# Swapping side chains in a minibinder for a death-on-curing toxin

The target is a type II toxin-antitoxin system death-on-curing family toxin from Enterococcus faecium.

Target sequence: MRYLSTKEIIKINAKVILRHSPGEMIGVKDANALDMAVKQPSQAVFNQELYPEVYEKAAILAINLAKKHPFHNGNKRTALVAMLLFLQWIVGNSGLELVDWFFIYFSLHNIYYTK

Starting binder: MSKKEDKKEERKQFKKDLKDFMKWLIKVAKKVLKKVKKMKKKGASEEDFKKFYKKSVKSAKKQIEKMPFSPSFKKLAKALVLFMLFVIITPNDD

The predicted pose of the binder on its target:
């Protein structure tokens, strides 16, 4: 099972800001929140994983990134890209383009209206 | 078929499946958002939102399993649903 590192997610945040909101502050606001989010997919209790399915692992990573706001900006977009990269064997080369389309589409329907 | 043409066809099918799934997900998201707004007006508790999230995810997963998508795409669809419904249903950090 391949997990994303803290460094990989920081790189994602930088790419997301440069692509979608250039000029906004890039980088980590809360290092502890980021560390916790990165470790959540591999959490286990009594030698049993809390998130055994790959799609569950990908989703909980994204949920914690979006909820805990570890970055100054772009937390929801970073979360979505990280989830798709975690599942990259499905999405292939289309990851960032799909994030663009997904975010724009949901914004037009006021689904991502909250900060 | 060449390897290059196979990859191009896989990308076309993936984009088509994603468009079909996104249309359905928007319908689900709108219905869920309407319910969330009603729950907020009634002063629903954090536990009520957690229960609604779990119920909504369970229902959506059941529907995804019946859809004409590959097993791999269904895993992506389930991850998207878990994330999107969480964003819509759970209150912000405050």
């Amino acid at each position: 099972m391949r997990y994303l590192s803290t460094k990989e997610i920081i790189k994602i945040n930088a790419k997301v800001i440069l692509r979608h909101s250039p000029g906004e502050m890039i980088g980590v606001k809360d290092a502890n929140a980021l560390d916790m989010a990165v470790k959540q997919p591999s959490q286990a209790v009594f030698n049993q994983e809390l998130y055994p399915e790959v799609y569950e692992k990908a989703a909980i990573l994204a949920i914690n990134l979006a909820k805990k706001h570890p970055f100054h900006n772009g937390n929801k977009r970073t979360a979505l890209v990280a989830m798709l990269l975690f599942l990259q064997w499905i999405v292939g080369n289309s990851g960032l383009e799909l994030v663009d389309w997904f975010f724009i589409y949901f914004s037009l329907h006021n689904i991502y209206y909250t900060k | 078929m060449s390897k290059k043409e196979d990859k191009k066809e896989e990308r076309k099918q993936f984009k088509k499946d994603l468009k079909d799934f996104m249309k359905w997900l928007i319908k689900v998201a709108k219905k869920v958002l309407k319910k969330v707004k009603k729950m907020k007006k009634k002063g629903a508790s954090e536990e009520d939102f957690k229960k609604f999230y779990k119920k909504s995810v369970k229902s959506a997963k059941k529907q995804i399993e019946k859809m004409p998508f590959s097993p791999s795409f269904k895993k992506l669809a389930k991850a998207l649903v878990l994330f999107m419904l969480f964003v819509i249903i759970t209150p912000n950090d405050d």

Every structure and binding outcome here is a prediction from a model of the interface, not a measurement.

## L25M, K61A and F83A

What do L25M, K61A and F83A do to the starting binder, our first incumbent?

Result: Predicted binding is much weaker, with no reliable placement on the target. In the incumbent, Leu25 (helix 1) meets target Phe106, Lys61 (helix 2) meets target Tyr55, and Phe83 (helix 3) nestles among target Ala62, Ile63, Ala66, Ala79, Leu80 and Met83. Emptying that hydrophobic pocket is a plausible cause, though the swaps are not separated.

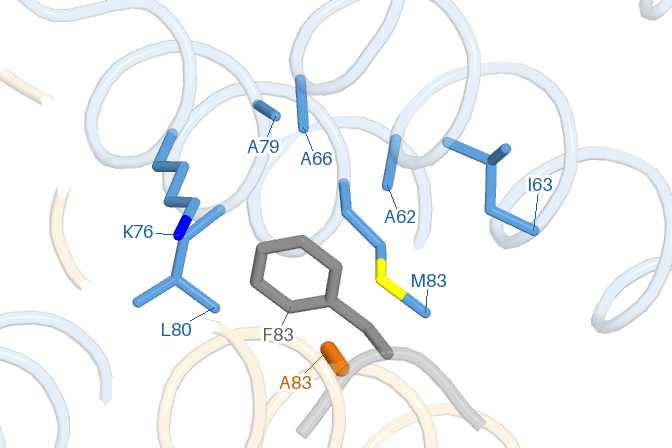
F83A near target Ala62, Ile63 and Met83, with the old side chain gray, the new one orange and target residues blue. Dashes in these pictures mark polar contacts in a single prediction; the text counts only contacts that most of the models share.

## L18G and L82R

How does a variant with L18G in helix 1 and L82R in helix 3 fare?

Result: It is a poorer predicted binder. Leu18 rests against target Leu98, whereas glycine only grazes target Val91. Arginine gives up Leu82's hold on target Tyr55 and Ala59, and the binder moves. Both swaps remove nonpolar surface, and glycine may also loosen the helix.

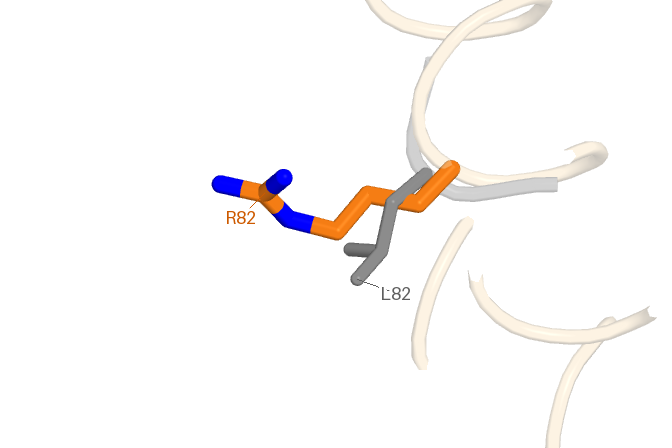
L82R, with the old binder overlaid on the new pose and no target residue near enough to draw.

## F14L, I26L and K78E

What about F14L and I26L in helix 1, with K78E in helix 3?

Result: The combination is predicted to weaken binding. The binder docks differently: residue 14 leaves target Val91, and residue 26 trades target Tyr105, Phe106 and His109 for Leu98 and Trp101. Glutamate loses Lys78's contact with target Tyr55, perhaps because its shorter stem offers the ring less surface.

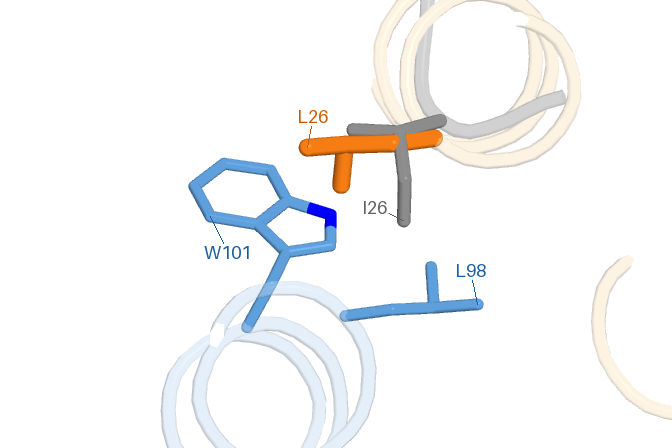
I26L beside target Leu98 and Trp101, with the old binder overlaid on the new pose.

## I26L and F86L

Suppose I26L comes with F86L in helix 3 instead?

Result: By the model, this variant is less likely to bind. Leu26 only brushes target Trp101, while Leu86 loses the ring's contacts with target Ile63 and Lys67. Helix 3 also parts from target Trp89. Leucine is hydrophobic too, so shape and reach probably matter.

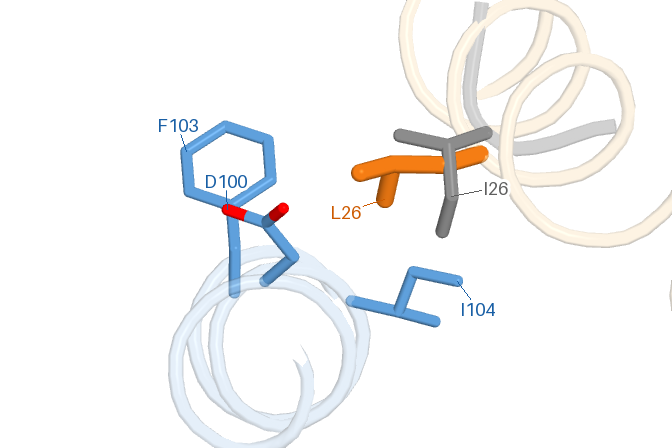
I26L near target Asp100, Phe103 and Ile104, with the old binder overlaid on the new pose.

## S72K and K75L

What happens with S72K and K75L, both in helix 3?

Result: Predicted binding is stronger, and this variant becomes the incumbent. Both old residues touch target Trp89. Now Lys72 reaches target Ser94, and Leu75 lies against target Val54 and Tyr55, a nonpolar patch that plausibly suits leucine. Helix 1 also resettles, reaching target Gly95, Leu96 and Asp100, so the gain may be shared widely.

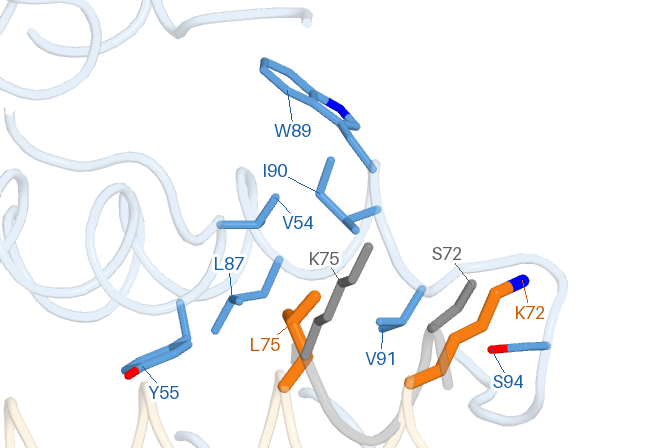
K75L and S72K with target Val54, Tyr55, Trp89 and Ser94.

## F83S and D93V

How does the new incumbent respond to F83S and the loop swap D93V?

Result: It becomes a far poorer predicted binder, without a dependable docked position. Asp93 only skims target His69, while Phe83 fills its pocket and now also reaches target Tyr112. Suspicion falls mainly on serine, which is small and polar.

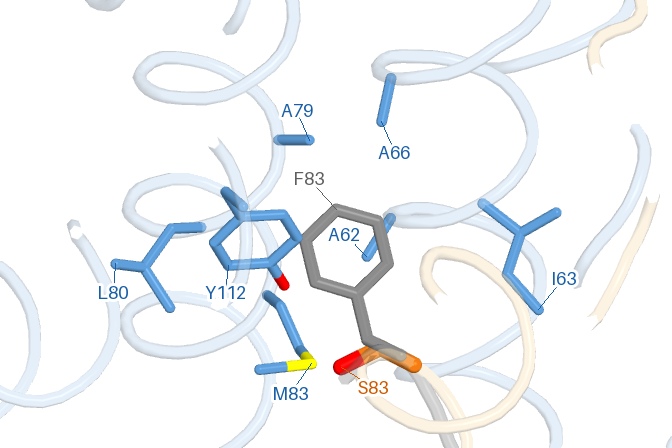
F83S among target Ala62, Ile63, Met83 and Tyr112.

## K78E, F83W and F86Y

What follows from K78E, F83W and F86Y, all along helix 3?

Result: Together they are predicted to weaken binding sharply. The model finds no convincing complex. Tryptophan may be too bulky for Phe83's pocket, but the side chains facing target Tyr55, Ile63 and Lys67 change too, so the cause stays uncertain.

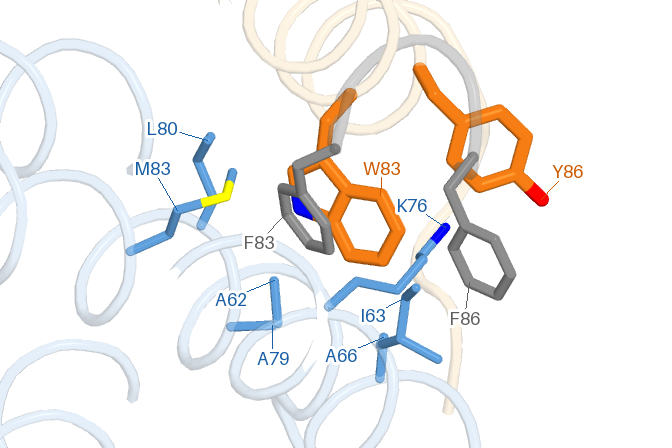
F83W and F86Y near target Ile63, Ala66, Lys76 and Met83.

## F14I, K15R and V87F

And F14I and K15R in helix 1, with V87F in helix 3?

Result: Predicted binding is far weaker. Ile14 keeps target Gly95 and Leu96, and Arg15 adds a salt bridge with target Asp100 to the existing one with Glu97. Residue 87 trades target Lys76 for Ala66 and Lys67, while the binder's Phe83 loses target Tyr112. The new ring may crowd its neighbors, but the contacts hardly explain so large a drop.

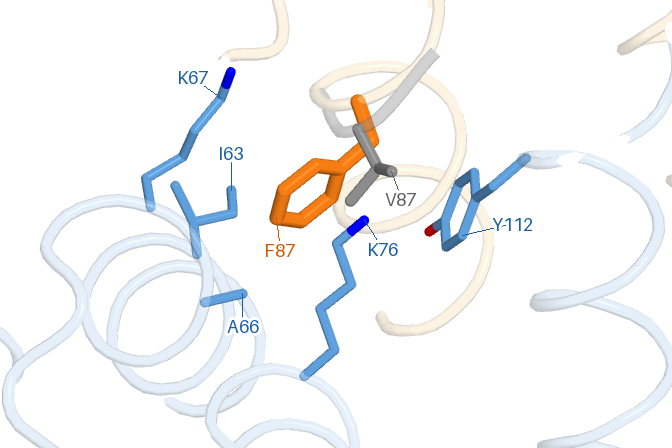
V87F beside target Ala66, Lys67, Lys76 and Tyr112.

## K15R and L18P

What if K15R is paired with L18P in the same helix?

Result: This variant is a poorer predicted binder. Residue 15 loses its salt bridge with target Glu97, and residue 18 loses target Phe103 and Ile104. Arginine made that bridge in the previous variant, so proline, which interrupts helical hydrogen bonding, is the likelier cause.

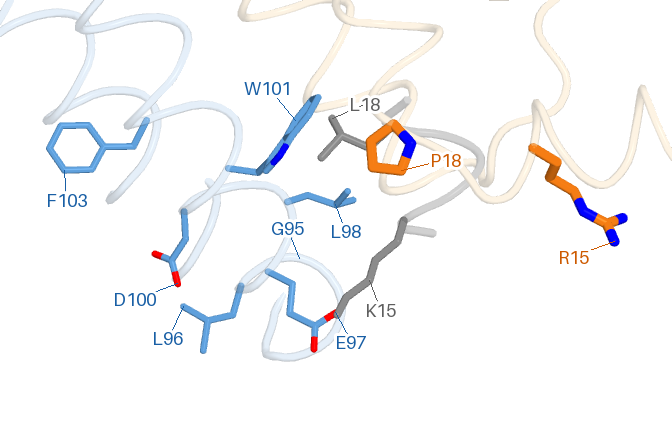
L18P and K15R near target Glu97, Asp100 and Phe103.

## K7F

Does K7F, early in helix 1, make a difference?

Result: Predicted binding is essentially unchanged, and the incumbent stays. Lys7 scarcely reaches target Asn93, and phenylalanine finds no lasting partner. A hydrophobic ring seems to offer little with nothing to lie against.

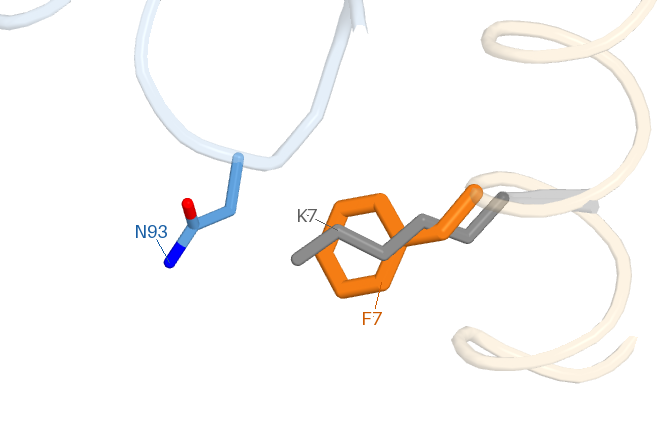
K7F near target Asn93.

## F83E

What does F83E do on its own?

Result: By the model, the variant is much less likely to bind. It cannot be placed with confidence. This swap isolates position 83, and the likely explanation is that a carboxylate is costly to bury among the target's alanines, Ile63, Leu80 and Met83, and cannot replace the ring's packing.

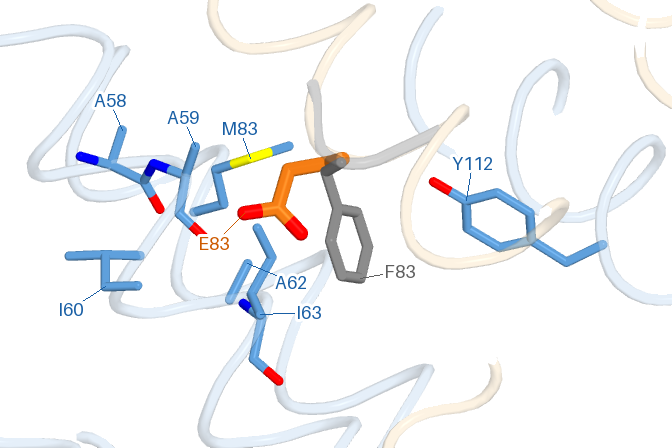
F83E near target Ala62, Ile63 and Met83, with the variant overlaid on the earlier pose.

## M22K

How does M22K, in the middle of helix 1, turn out?

Result: The swap is predicted to strengthen binding, and it is carried forward. Met22 touches target Phe103; lysine touches both Phe103 and Ile104. Its hydrocarbon stem can pack while its charged tip stays in water. The binder also repositions, bringing Phe14 to target Ser94 and Lys72 to target Trp89 and Ile90, while Lys15 loses its salt bridge. The benefit may lie in this overall reseating.

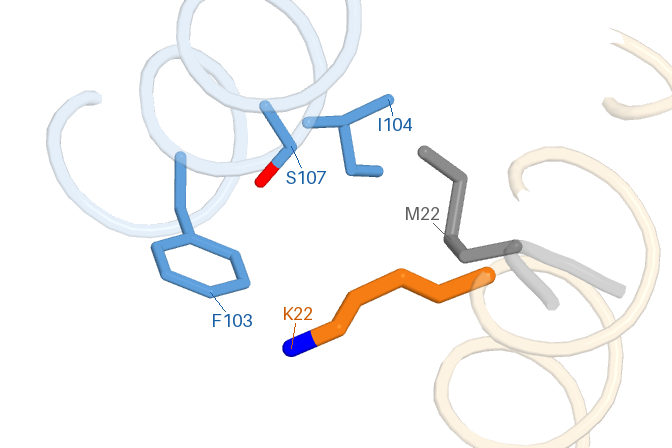
M22K with target Phe103, Ile104 and Ser107.

## R11M

Does R11M in helix 1 change anything?

Result: Predicted binding stays about level, so the incumbent keeps arginine. Arg11 hydrogen-bonds to the backbone of target Asn93 and touches target Ser94; methionine does neither. These peripheral contacts apparently contribute little, perhaps because water competes for the hydrogen bond.

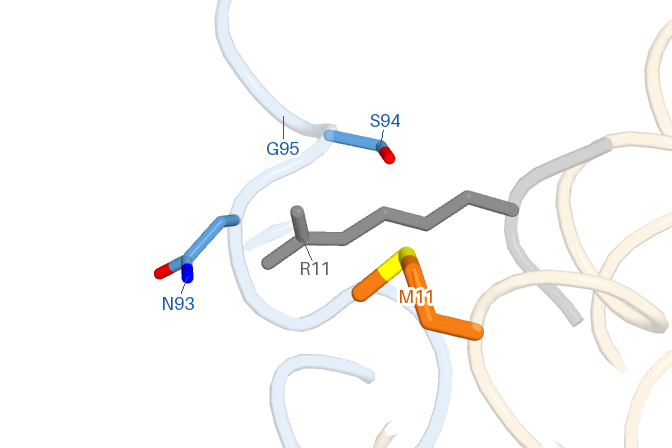
R11M near target Asn93, Ser94 and Gly95.

## E46K, L82M and V87L

What comes of E46K in helix 2, with L82M and V87L in helix 3?

Result: The variant is a better predicted binder and takes over as incumbent. Residue 46 has no persistent target contact either way, and Met82 keeps leucine's partners, target Tyr55 and Ala59. Leu87 retains target Lys76 and adds Phe102, while the binder's Leu25 and Ala29 gain target Phe106. Leucine's extra reach may help, but no swap is tested alone.

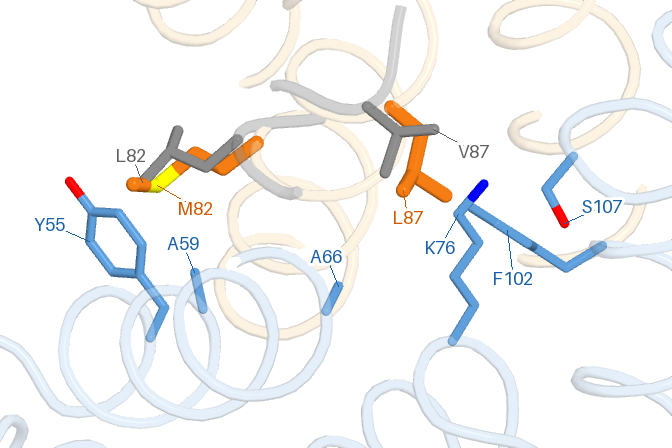
L82M and V87L with target Tyr55, Ala59, Lys76 and Phe102.

## L25E and L87P

What about L25E in helix 1 and L87P in helix 3?

Result: Predicted binding is weaker. Glutamate loses Leu25's contacts with target Trp101 and Phe106, proline loses Leu87's with target Lys76 and Phe102, and the binder slips. A charge facing aromatic rings and a proline within a helix could each be responsible.

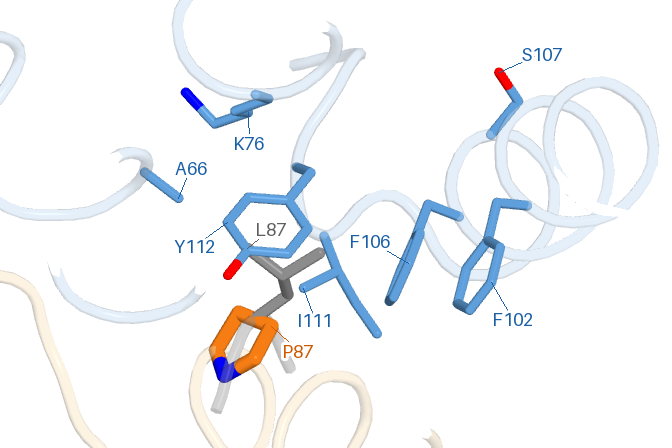
L87P near target Lys76, Phe102 and Phe106.

## F83V

How does valine compare with phenylalanine in F83V?

Result: This single swap is predicted to weaken binding greatly. Val83 touches target Ala59, Ala62 and Met83 but no longer reaches Ile63, Ala66, Ala79, Leu80 or Phe102. Being nonpolar appears insufficient: the side chain must also fill the pocket.

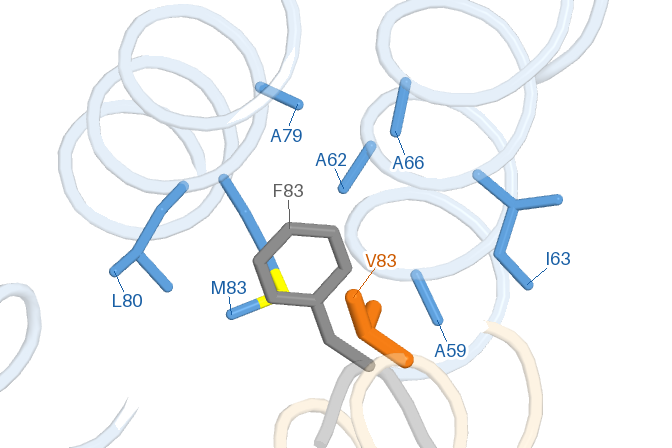
F83V among target Ala59, Ala62, Ile63 and Met83.

## F86Y

What does F86Y do by itself?

Result: The variant is about as likely to bind, by the model, and the incumbent remains. Tyrosine keeps the ring against target Ile63 and Lys67, with its hydroxyl presumably exposed. This suggests that F83W or K78E drove the outcome when they accompanied F86Y.

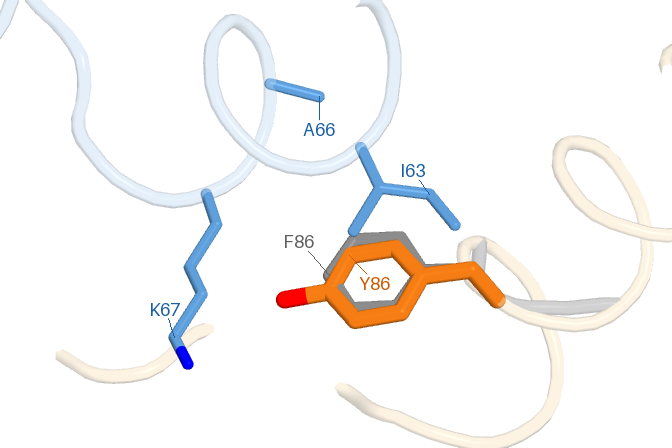
F86Y beside target Ile63, Ala66 and Lys67.

## K72W

What is the effect of K72W in helix 3?

Result: Predicted binding is much weaker. Lys72 hydrogen-bonds to the backbone of target Trp89 and lies along Trp89 and Ile90. Tryptophan instead meets target Val91, Asn93 and Leu96, and the binder's Phe14 loses target Ile90, Val91 and Ser94. The bulky ring seems to displace the binder from a site that suits a slender side chain.

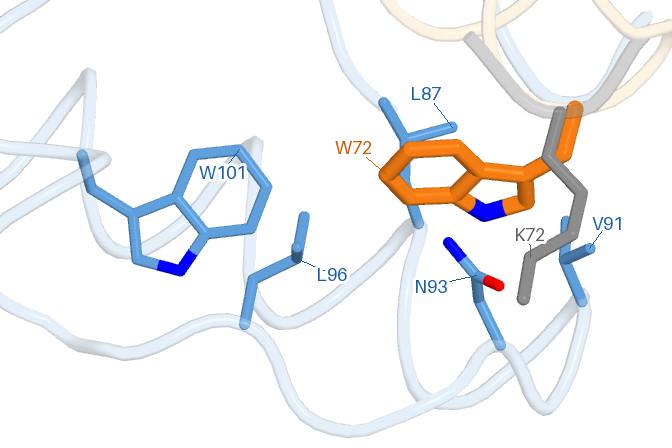
K72W near target Val91, Asn93 and Leu96, with the old binder overlaid on the new pose.

## The resulting design

The overall best carries M22K, E46K, S72K, K75L, L82M and V87L. It is a far better predicted binder than the start, with a confidently modeled interface.

Final binder: MSKKEDKKEERKQFKKDLKDFKKWLIKVAKKVLKKVKKMKKKGASKEDFKKFYKKSVKSAKKQIEKMPFSPKFKLLAKALVMFMLFLIITPNDD

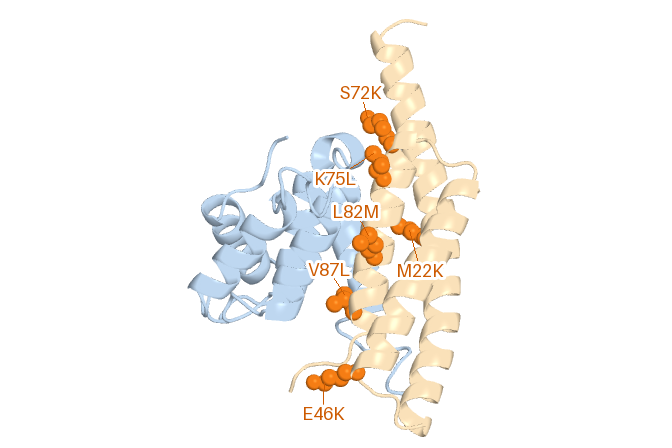
The whole final complex, with the target pale blue, the binder pale orange and side chains that differ from the start as orange spheres.

## What does this target want from a binder?

Above all, the predictions favor phenylalanine at binder position 83, filling the pocket around target Ala62, Ile63, Ala66, Ala79, Leu80 and Met83. Valine and glutamate each greatly weaken predicted binding, as do combinations containing alanine, serine or tryptophan there.

Along the rest of helix 3, they favor a slender lysine at 72 beside target Trp89, phenylalanine or tyrosine at 86 against target Ile63 and Lys67, and medium-sized nonpolar side chains between and beyond: Leu75 and Met82 at target Tyr55, and Leu87 at target Phe102. Support for these last three comes from combined swaps.

In helix 1, the preferred model places Phe14 against target Ile90 and Val91, and Leu25 and Ile26 against the aromatic patch of target Trp101, Tyr105 and Phe106. Lysine suits position 22, where it ends up alongside target Trp101 and salt-bridged to target Glu97. Positions 7 and 11 tolerate the swaps tried.

The predictions argue against tryptophan at 72 and, less directly, against proline or glycine in the contacting helices and charges in place of Leu25 or residue 82.